Side-chain requirements of a minibinder against RteC

A binder to this site on RteC, a protein from Bacteroidales, faces a mixed chemical problem. Nonpolar helical side chains lie among lysines and polar loops, so covering the hydrophobic surface means also accommodating charges and backbone groups that would otherwise interact with water. All structures here are computed, and every effect on binding is assessed in silico rather than measured.

The target sequence is: MFLQKTLAIINAELNLLDLRIKHPEPFQQQKERTSISPLYLTTETYLVEIMEIVSGLFLSKRIVTHTGAESPLTEIGRAFEHLFNIKLGDIHKKHESVISRKPSKVTEFLDTLRKAITKESKNKGYL

The starting binder, of 65 residues, is: MILSIKTIEEKVEELAKGPKNAEASNALSDSIDELLAEAERQGAPPETLREIDRLDMKAWQIAAQ

Modelled complex:
């Protein structure tokens, strides 16, 4: 029947169109929407300073995945790589390098951040 | 541009001897990362990858001091 062949052709075209809508992998729209952060570090910023923040967030136990479980260290590190357009390399080794520094250095950048906030608070009369 | 292992080793030594320099430290880290990515892409043997990783950690430790 010619009508049955026409319906089969129409169904094949609809299935092809439906596949294209459901599987836009060639365009990777979600990847493009999140692919590049507008934020960059100054040339005076050490990568170890960023890793200090990553380590602190991990150890705080305050960062969780979508299931509510504690985030792995690597997921926090990779998020910061995306945020600042940097590469940290081996996150676990870099974390160990941060926490093994001598006492005067282990939180040096975090202390700098604390002091910056405190100074602004004092300058504005809240402290 | 991808730097050789020897050139990277020389730059790590220069960092160790000089004053702290965030720009130089970060640029060297980027160069080591580029070398590692290229070595992985070419299927370099594990010994080569370990040497590149050793240089990366040495440069990192200098910055962390």
């Amino acid at each position: 029947m010619f009508l049955q062949k026409t319906l089969a052709i129409i169904n094949a075209e609809l299935n092809l169109l439906d596949l294209r809508i459901k599987h836009p992998e060639p365009f990777q729209q979600q990847k493009e929407r999140t692919s590049i952060s507008p934020l960059y570090l100054t040339t005076e910023t050490y990568l170890v300073e960023i890793m200090e923040i990553v380590s602190g967030l991990f150890l705080s136990k305050r960062i969780v995945t979508h299931t509510g479980a504690e985030s792995p260290l690597t997921e926090i590190g990779r998020a910061f790589e995306h945020l600042f357009n940097i590469k940290l390399g081996d996150i676990h080794k870099k974390h160990e390098s941060v926490i093994s520094r001598k006492p005067s250095k282990v939180t040096e950048f975090l202390d700098t951040l604390r002091k910056a906030i405190t100074k602004e608070s004092k300058n504005k009369g809240y402290l | 541009m991808i730097l050789s292992i020897k050139t990277i080793e020389e730059k790590v030594e220069e960092l160790a001897k000089g004053p702290k320099n965030a720009e130089a430290s970060n640029a060297l880290s980027d160069s080591i990362d580029e070398l590692l990515a290229e070595a992985e892409r070419q299927g370099a043997p594990p010994e080569t990858l370990r040497e590149i990783d050793r240089l990366d950690m040495k440069a990192w430790q200098i910055a962390a001091q």

In the starting model, binder helix 2 and the loop before it lie along target residues Thr43 to Leu47. Binder helix 3 faces target Leu47, Val48 and Met51, together with the helix bearing Lys93, Lys94 and Ser97. Every replacement is made in the binder, and each mutant is built from and compared with the running best, initially the starting design.

1. N26S shortens Asn26, a helix 2 residue that hydrogen-bonds to the backbone of target Thr45 and Leu47 and rests against Leu47. The calculation disfavors the mutant, which is set aside. No reliable binding arrangement emerges. Serine is also polar, but probably lacks the reach and the paired donor and acceptor that let an amide engage this backbone.

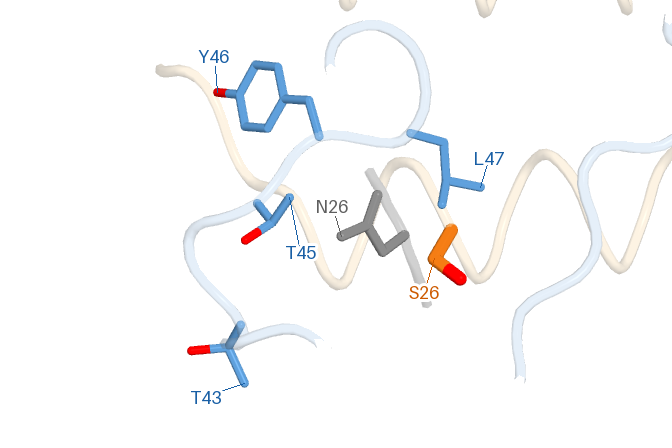
N26S near target Thr43, Thr45, Tyr46 and Leu47, with the old side chain in gray, the new one in orange and target residues in blue. In every panel, a dashed line is a polar contact in that particular model; the description keeps to bonds found in a majority of the models.

2. W60L replaces Trp60 in helix 3, whose indole covers target Leu47, Val48, Met51 and Lys94 and hydrogen-bonds to Ser97. The modelled interface deteriorates, and tryptophan stays. The mutant cannot be placed with confidence. Hydrophobicity alone seems insufficient here, perhaps because leucine cannot span these side chains as a broad, flat ring does.

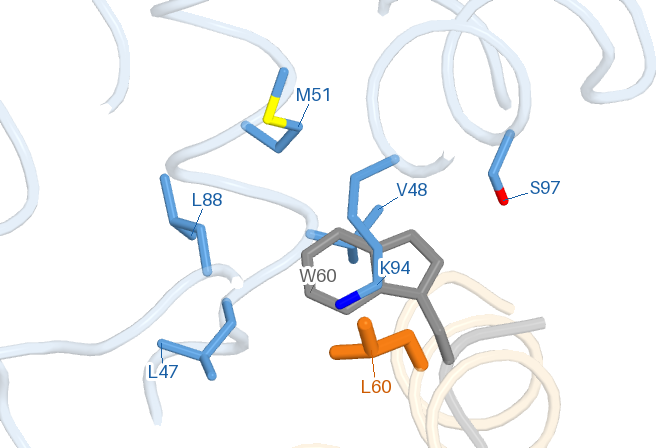
W60L, laid onto the earlier design's pose, with target Leu47, Val48, Met51, Leu88, Lys94 and Ser97.

3. E14R+Q61D alters Glu14 in helix 1, which has no persistent target contact, and Gln61 in helix 3, which grazes target Ser97. The predicted effect is positive, and the pair enters the running best. Asp61 hydrogen-bonds to Ser97, the binder shifts, and its Ala64 now meets target Val48. Arg14 remains without a partner. A carboxylate accepting the serine hydroxyl is a plausible explanation, although neither replacement is tested alone.

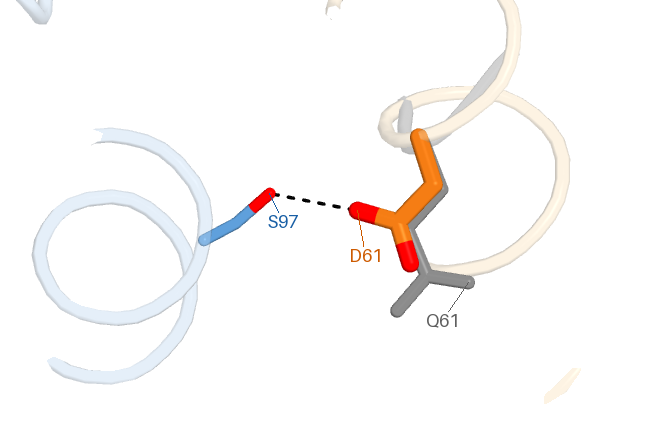
Q61D beside target Ser97.

4. N26S is now made in this new background, where Asn26 still bonds to the backbone of target Thr45 and Leu47. The mutant is predicted to bind much more weakly and is discarded. Again the binder finds no dependable position, which suggests that the added bond to target Ser97 cannot substitute for the amide's hold on the backbone.

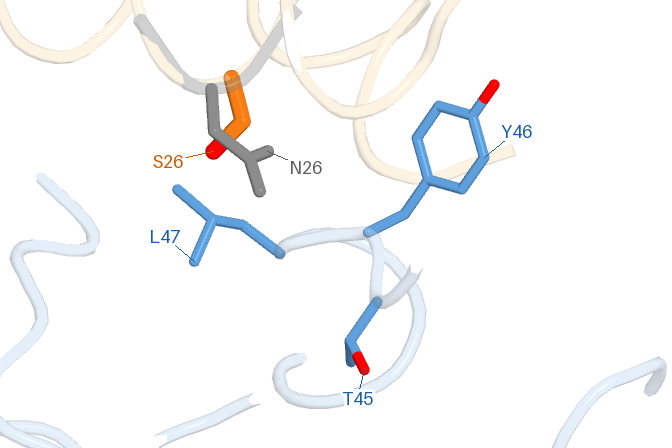
N26S, laid onto the earlier design's pose, with target Thr45, Tyr46 and Leu47.

5. D56R reverses the charge of Asp56 in helix 3, the salt-bridge partner of target Lys94. The predicted effect is negative, so aspartate is retained. The model gives no trustworthy arrangement for the complex. Arginine presumably both removes an attraction and brings positive charge toward target Lys93 and Lys94.

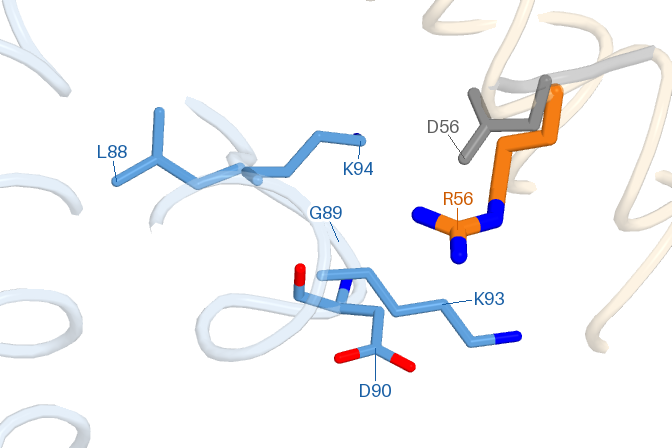
D56R, laid onto the earlier design's pose, with target Leu88, Gly89, Asp90, Lys93 and Lys94.

6. S25L enlarges Ser25, which lies in helix 2 against target Tyr46. The calculation favors this mutant, and Leu25 is carried forward. Leucine meets the same ring, probably offering it a better nonpolar surface. Elsewhere, binder Ser4 bonds to target Glu13, binder Asp33 meets target Lys87, and binder Trp60 reaches target Leu88. Binder Asn21 loses its backbone hydrogen bond to Tyr46, and Asn26 lets go of target Leu47, so the benefit may not be purely local.

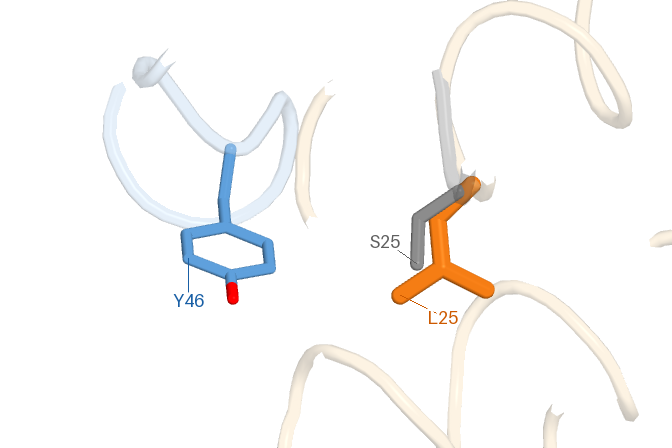
S25L beside target Tyr46, with the old binder laid onto the new pose.

7. N21D+S29H+W60F changes loop residue Asn21, which brushes target Tyr46; Ser29 in helix 2, which brushes target Leu47; and Trp60, which sits on the hydrophobic patch and bonds to target Ser97. The modelled interface improves, and all three are kept. Asp21 remains marginal, while His29 settles against Leu47. Phe60 contacts target Leu47, Val48, Met51, Lys94 and Ser97, without the indole's hydrogen bond or its contact with Leu88. The credit cannot be divided, but an aromatic face appears to matter more at position 60 than a hydrogen-bond donor.

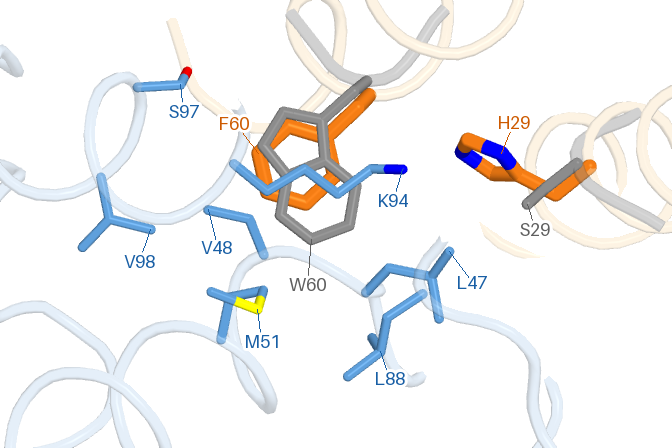
W60F and S29H with target Leu47, Val48, Met51, Leu88, Lys94, Ser97 and Val98.

8. A63G removes the methyl group of Ala63, which touches target Tyr46 from the end of helix 3. Tighter binding is predicted, making this the running best. Gly63 only skims target Tyr46 and Val48, and binder Gln65 loses a backbone hydrogen bond to target Lys105. These losses do not explain the gain, though relief of crowding beside the tyrosine is possible.

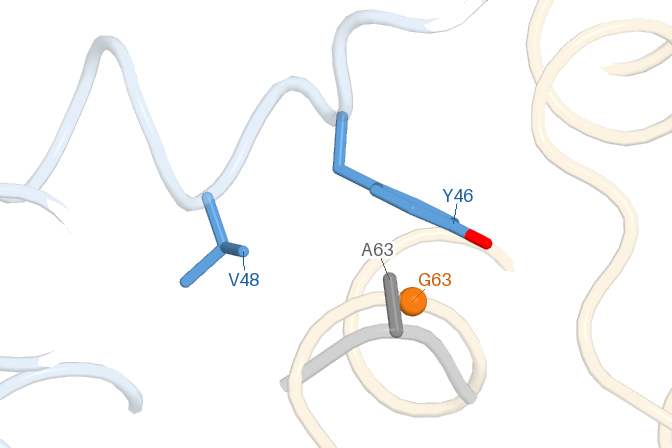
A63G beside target Tyr46 and Val48.

9. D21Y+N26R+A39L+R54Y replaces Asn26, now bonded to the backbone of target Thr43 and Thr45, along with Asp21, Ala39 in helix 2 and Arg54 in helix 3, which graze target Tyr46, Leu16 and Ile9, respectively. The mutant is strongly disfavored and is dropped. It binds differently in the model: Arg26 bonds to the backbone of target Thr42 and Thr45 and lies on Leu41 and Leu47, while Leu39 meets target Phe2 and Thr6. Neither new tyrosine finds a lasting partner. The long arginine may force the loop out of register, but the other replacements could contribute.

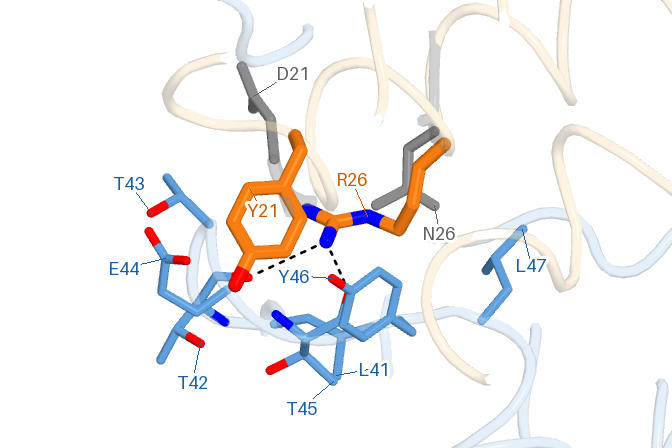
N26R and D21Y along target Leu41 to Leu47, with the old binder laid onto the new pose.

10. L3E+E9R+L15A+E23A involves Leu3 in the opening loop, which has a backbone hydrogen bond to target Arg20, and two helix 1 residues: Glu9, touching target Ile9, and Leu15, with no regular partner. Glu23 in helix 2 rests on target Thr43 and bonds to it backbone to backbone. This mutant is predicted to bind more tightly and becomes the running best. Glu3, Arg9 and Ala15 make no sustained target contacts, while Ala23 preserves the backbone bond. The contacts leave the improvement unexplained, but suggest that the glutamate side chain at position 23 is dispensable.

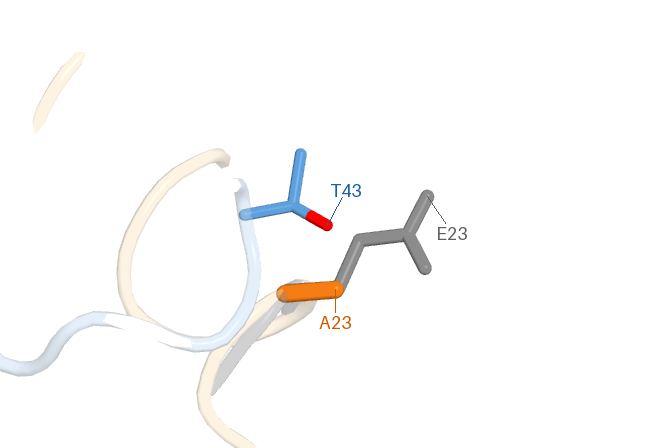
E23A beside target Thr43.

11. K6E+A24K+D30R changes charges at Lys6 in helix 1 and at Ala24 and Asp30 in helix 2, none of which consistently touches the target. The predicted effect is neutral, and the running best stands. The new residues also lack stable partners, so their charges probably interact mostly with solvent.

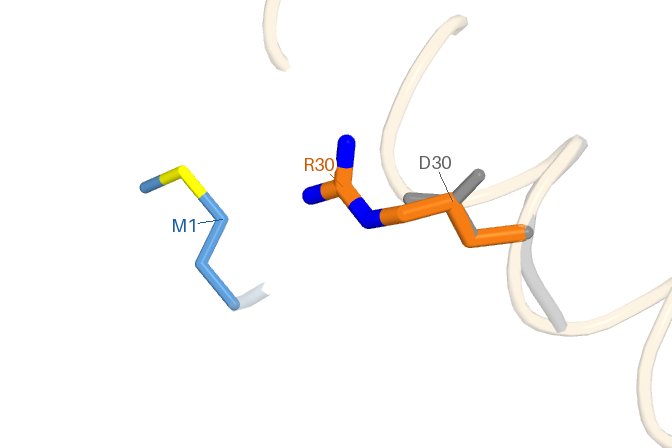
D30R with target Met1.

12. A22I+A64M enlarges two alanines. Ala22 in helix 2 fits against target Glu44 and Tyr46, with a backbone hydrogen bond to the latter, and Ala64 in helix 3 touches target Val48. The modelled interface deteriorates sharply, and both alanines stay. Met64 extends to target Ser97, Val98 and Arg101, and binder His29 and Ala59 gain bonds to Tyr46. However, Ile22 lacks the backbone bond, binder Ala23 loses its bond to target Thr43, and binder Lys20 leaves Tyr46. Added bulk seems to pry the binder off this loop, a cost that the new contacts do not repay.

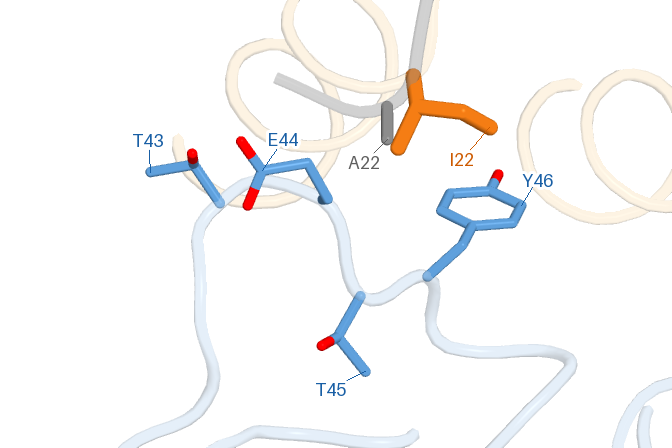
A22I with target Thr43, Glu44, Thr45 and Tyr46.

13. K11R+A23K+R50E+D53E alters Lys11 in helix 1 and Arg50 in helix 3, both without steady partners, and Ala23, whose backbone bonds to target Thr43. It also lengthens Asp53 in helix 3, which pairs with target Lys93 but lies near the like-charged Asp90. The calculation shows no clear preference, and nothing is adopted. Lys23 keeps the backbone bond and leans on Thr43, while Arg11, Glu50 and Glu53 make no lasting contact. At position 53, losing an attraction and a repulsion together may roughly balance.

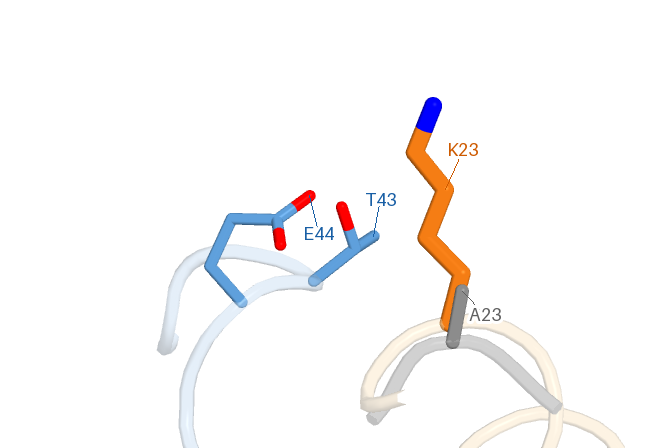
A23K beside target Thr43 and Glu44.

14. F60T+A64G shrinks Phe60, which covers the target's hydrophobic patch, and Ala64, which touches target Val48. The predicted effect is strongly negative, and the mutant is abandoned. No convincing complex is obtained. Loss of the ring is the likelier cause, given the result with leucine at position 60, though another glycine could also loosen the end of helix 3.

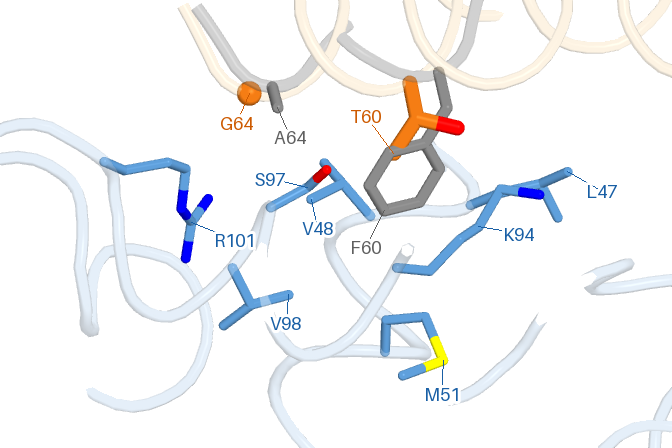
F60T and A64G with target Leu47, Val48, Met51, Lys94, Ser97, Val98 and Arg101.

15. D21N+M57L+D61P changes Asp21, at the edge of target Tyr46; Met57 in helix 3, lying along target Lys93 and Lys94; and Asp61, bonded to target Ser97. Much weaker binding is predicted, so the running best is unchanged. The binder's placement becomes uncertain. Proline is the chief suspect, since it removes the carboxylate and tends to distort a helix, here directly beside Phe60, but its effect is not isolated.

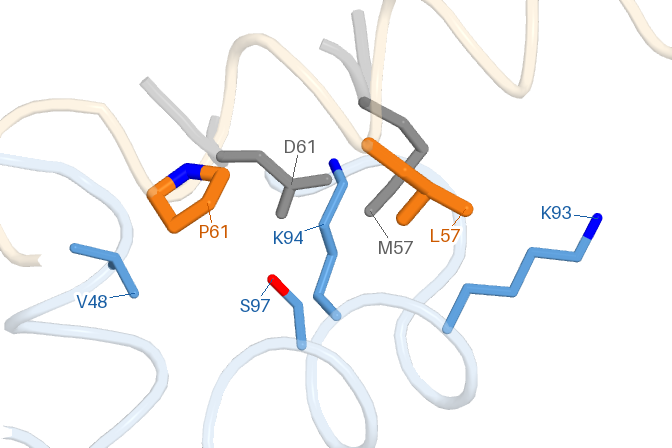
M57L and D61P with target Val48, Lys93, Lys94 and Ser97.

16. A22S+H29Y+F60W+G63I replaces Ala22 against target Glu44 and Tyr46, His29 on target Leu47, Phe60 on the hydrophobic patch, and Gly63 near target Tyr46 and Val48. The calculation disfavors the combination by a wide margin, and it is not retained. Tyr29 keeps the Leu47 contact, Trp60 regains its bond to target Ser97, and Ile63 presses on Tyr46 and Val48, with a backbone bond to target Lys105. Ser22 bonds to the backbone of target Thr43 instead of Tyr46. Binder Ala23 loses its Thr43 bond, and binder Lys20 and Leu25 leave Tyr46. A competing hydroxyl at position 22 or bulk at position 63 could account for this disturbance.

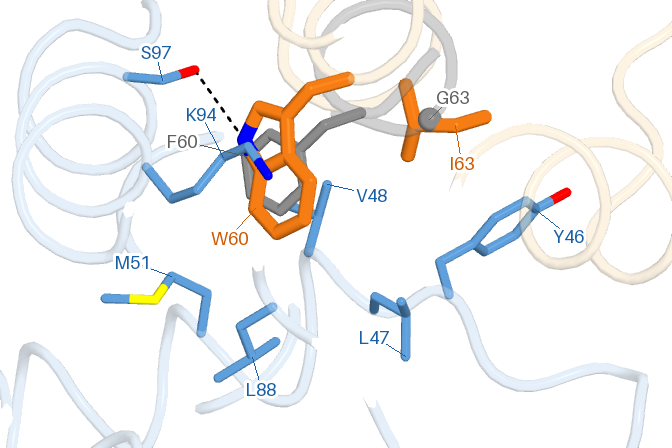
F60W and G63I with target Tyr46, Leu47, Val48, Met51, Leu88, Lys94 and Ser97.

17. K20A+A23L+N26H+A64G changes loop residue Lys20, which lies on target Tyr46 near the like-charged Lys105; Ala23 and Asn26, which bond to the target loop's backbone; and Ala64, on target Val48. The modelled interface deteriorates greatly, and the mutant is rejected. Ala20 and Gly64 retain only glancing contacts, Leu23 touches target Thr43 without the backbone bond, and His26 has no steady partner. Any relief of charge repulsion is apparently outweighed by the lost packing and hydrogen bonds.

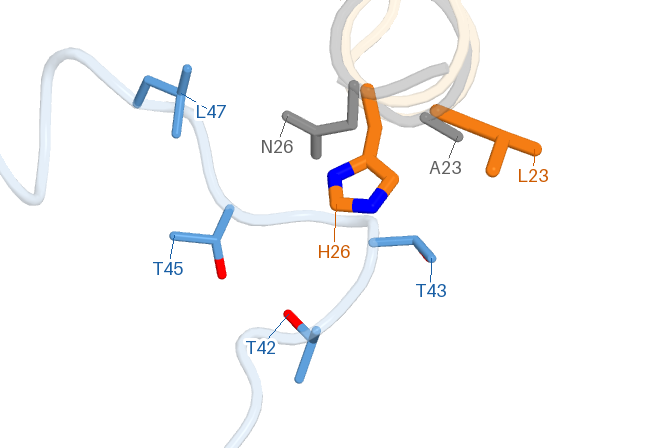
N26H and A23L with target Thr42, Thr43, Thr45 and Leu47.

18. D30R+E38D+E40K alters Asp30, Glu38 and Glu40, acidic residues of helix 2 with no consistent target contact. Predicted binding is essentially unchanged, and the replacements are not taken up. The new side chains stay unengaged. Binder Asp53 loses both its salt bridge to target Lys93 and its proximity to Asp90, again suggesting that this position contributes little overall.

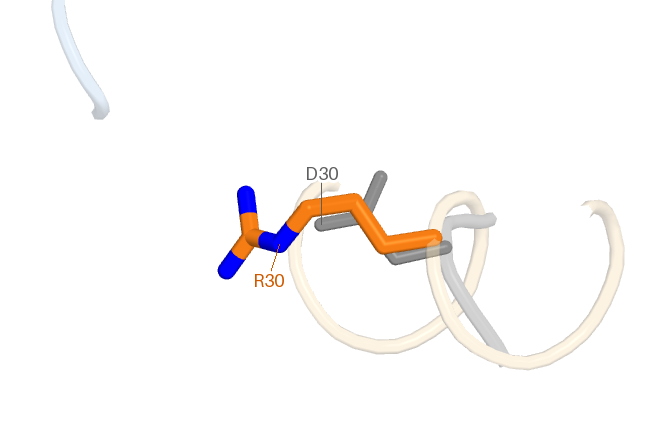
D30R, with no target residue close enough to be drawn.

The overall best is mutant 10, which carries L3E+E9R+E14R+L15A+N21D+E23A+S25L+S29H+W60F+Q61D+A63G. It is predicted to bind far more tightly than the starting design, and its interface is modelled with confidence.

Its sequence is: MIESIKTIREKVERAAKGPKDAAALNALHDSIDELLAEAERQGAPPETLREIDRLDMKAFDIGAQ

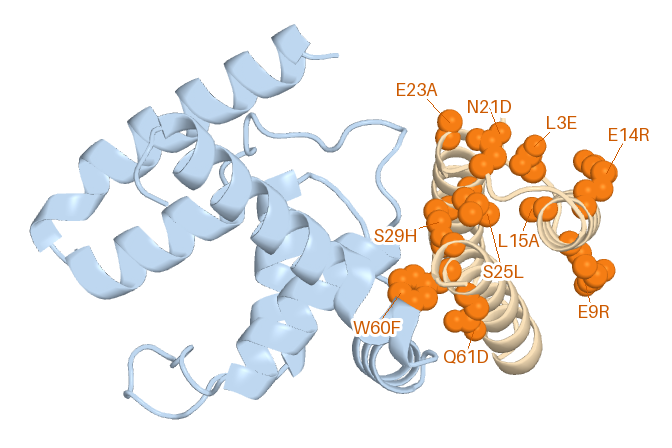
The whole final complex, with the target in pale blue, the binder in pale orange and side chains that differ from the start as orange spheres.

The predictions favor a binder that holds two neighboring parts of RteC. Along the target loop from Thr43 to Tyr46, they favor an amide at binder position 26, alanine at 22 and an intact backbone hydrogen bond from 23, where the side chain can vary. Leucine at 25 suits the ring of target Tyr46, binder Lys20 also rests on it, and glycine is preferred to alanine at nearby position 63. On the helical surface, they favor an aromatic ring at binder position 60 over target Leu47, Val48 and Met51, and an acid at 56 facing target Lys94. Binder His29, Met57, Asp61 and Ala64 complete this surface, though their individual contributions are not separated.

The calculations argue against serine at binder position 26, leucine at 60 and arginine at 56. With less certainty, because the replacements come in groups, they also discourage other substitutes for Asn26, threonine at 60, proline at 61 and added bulk at 22, 63 or 64. The charge changes tried away from the interface appear to be tolerated, whereas the mutants that gain contacts while giving up the backbone bonds to target Thr43 and Tyr46 are predicted to bind much more weakly.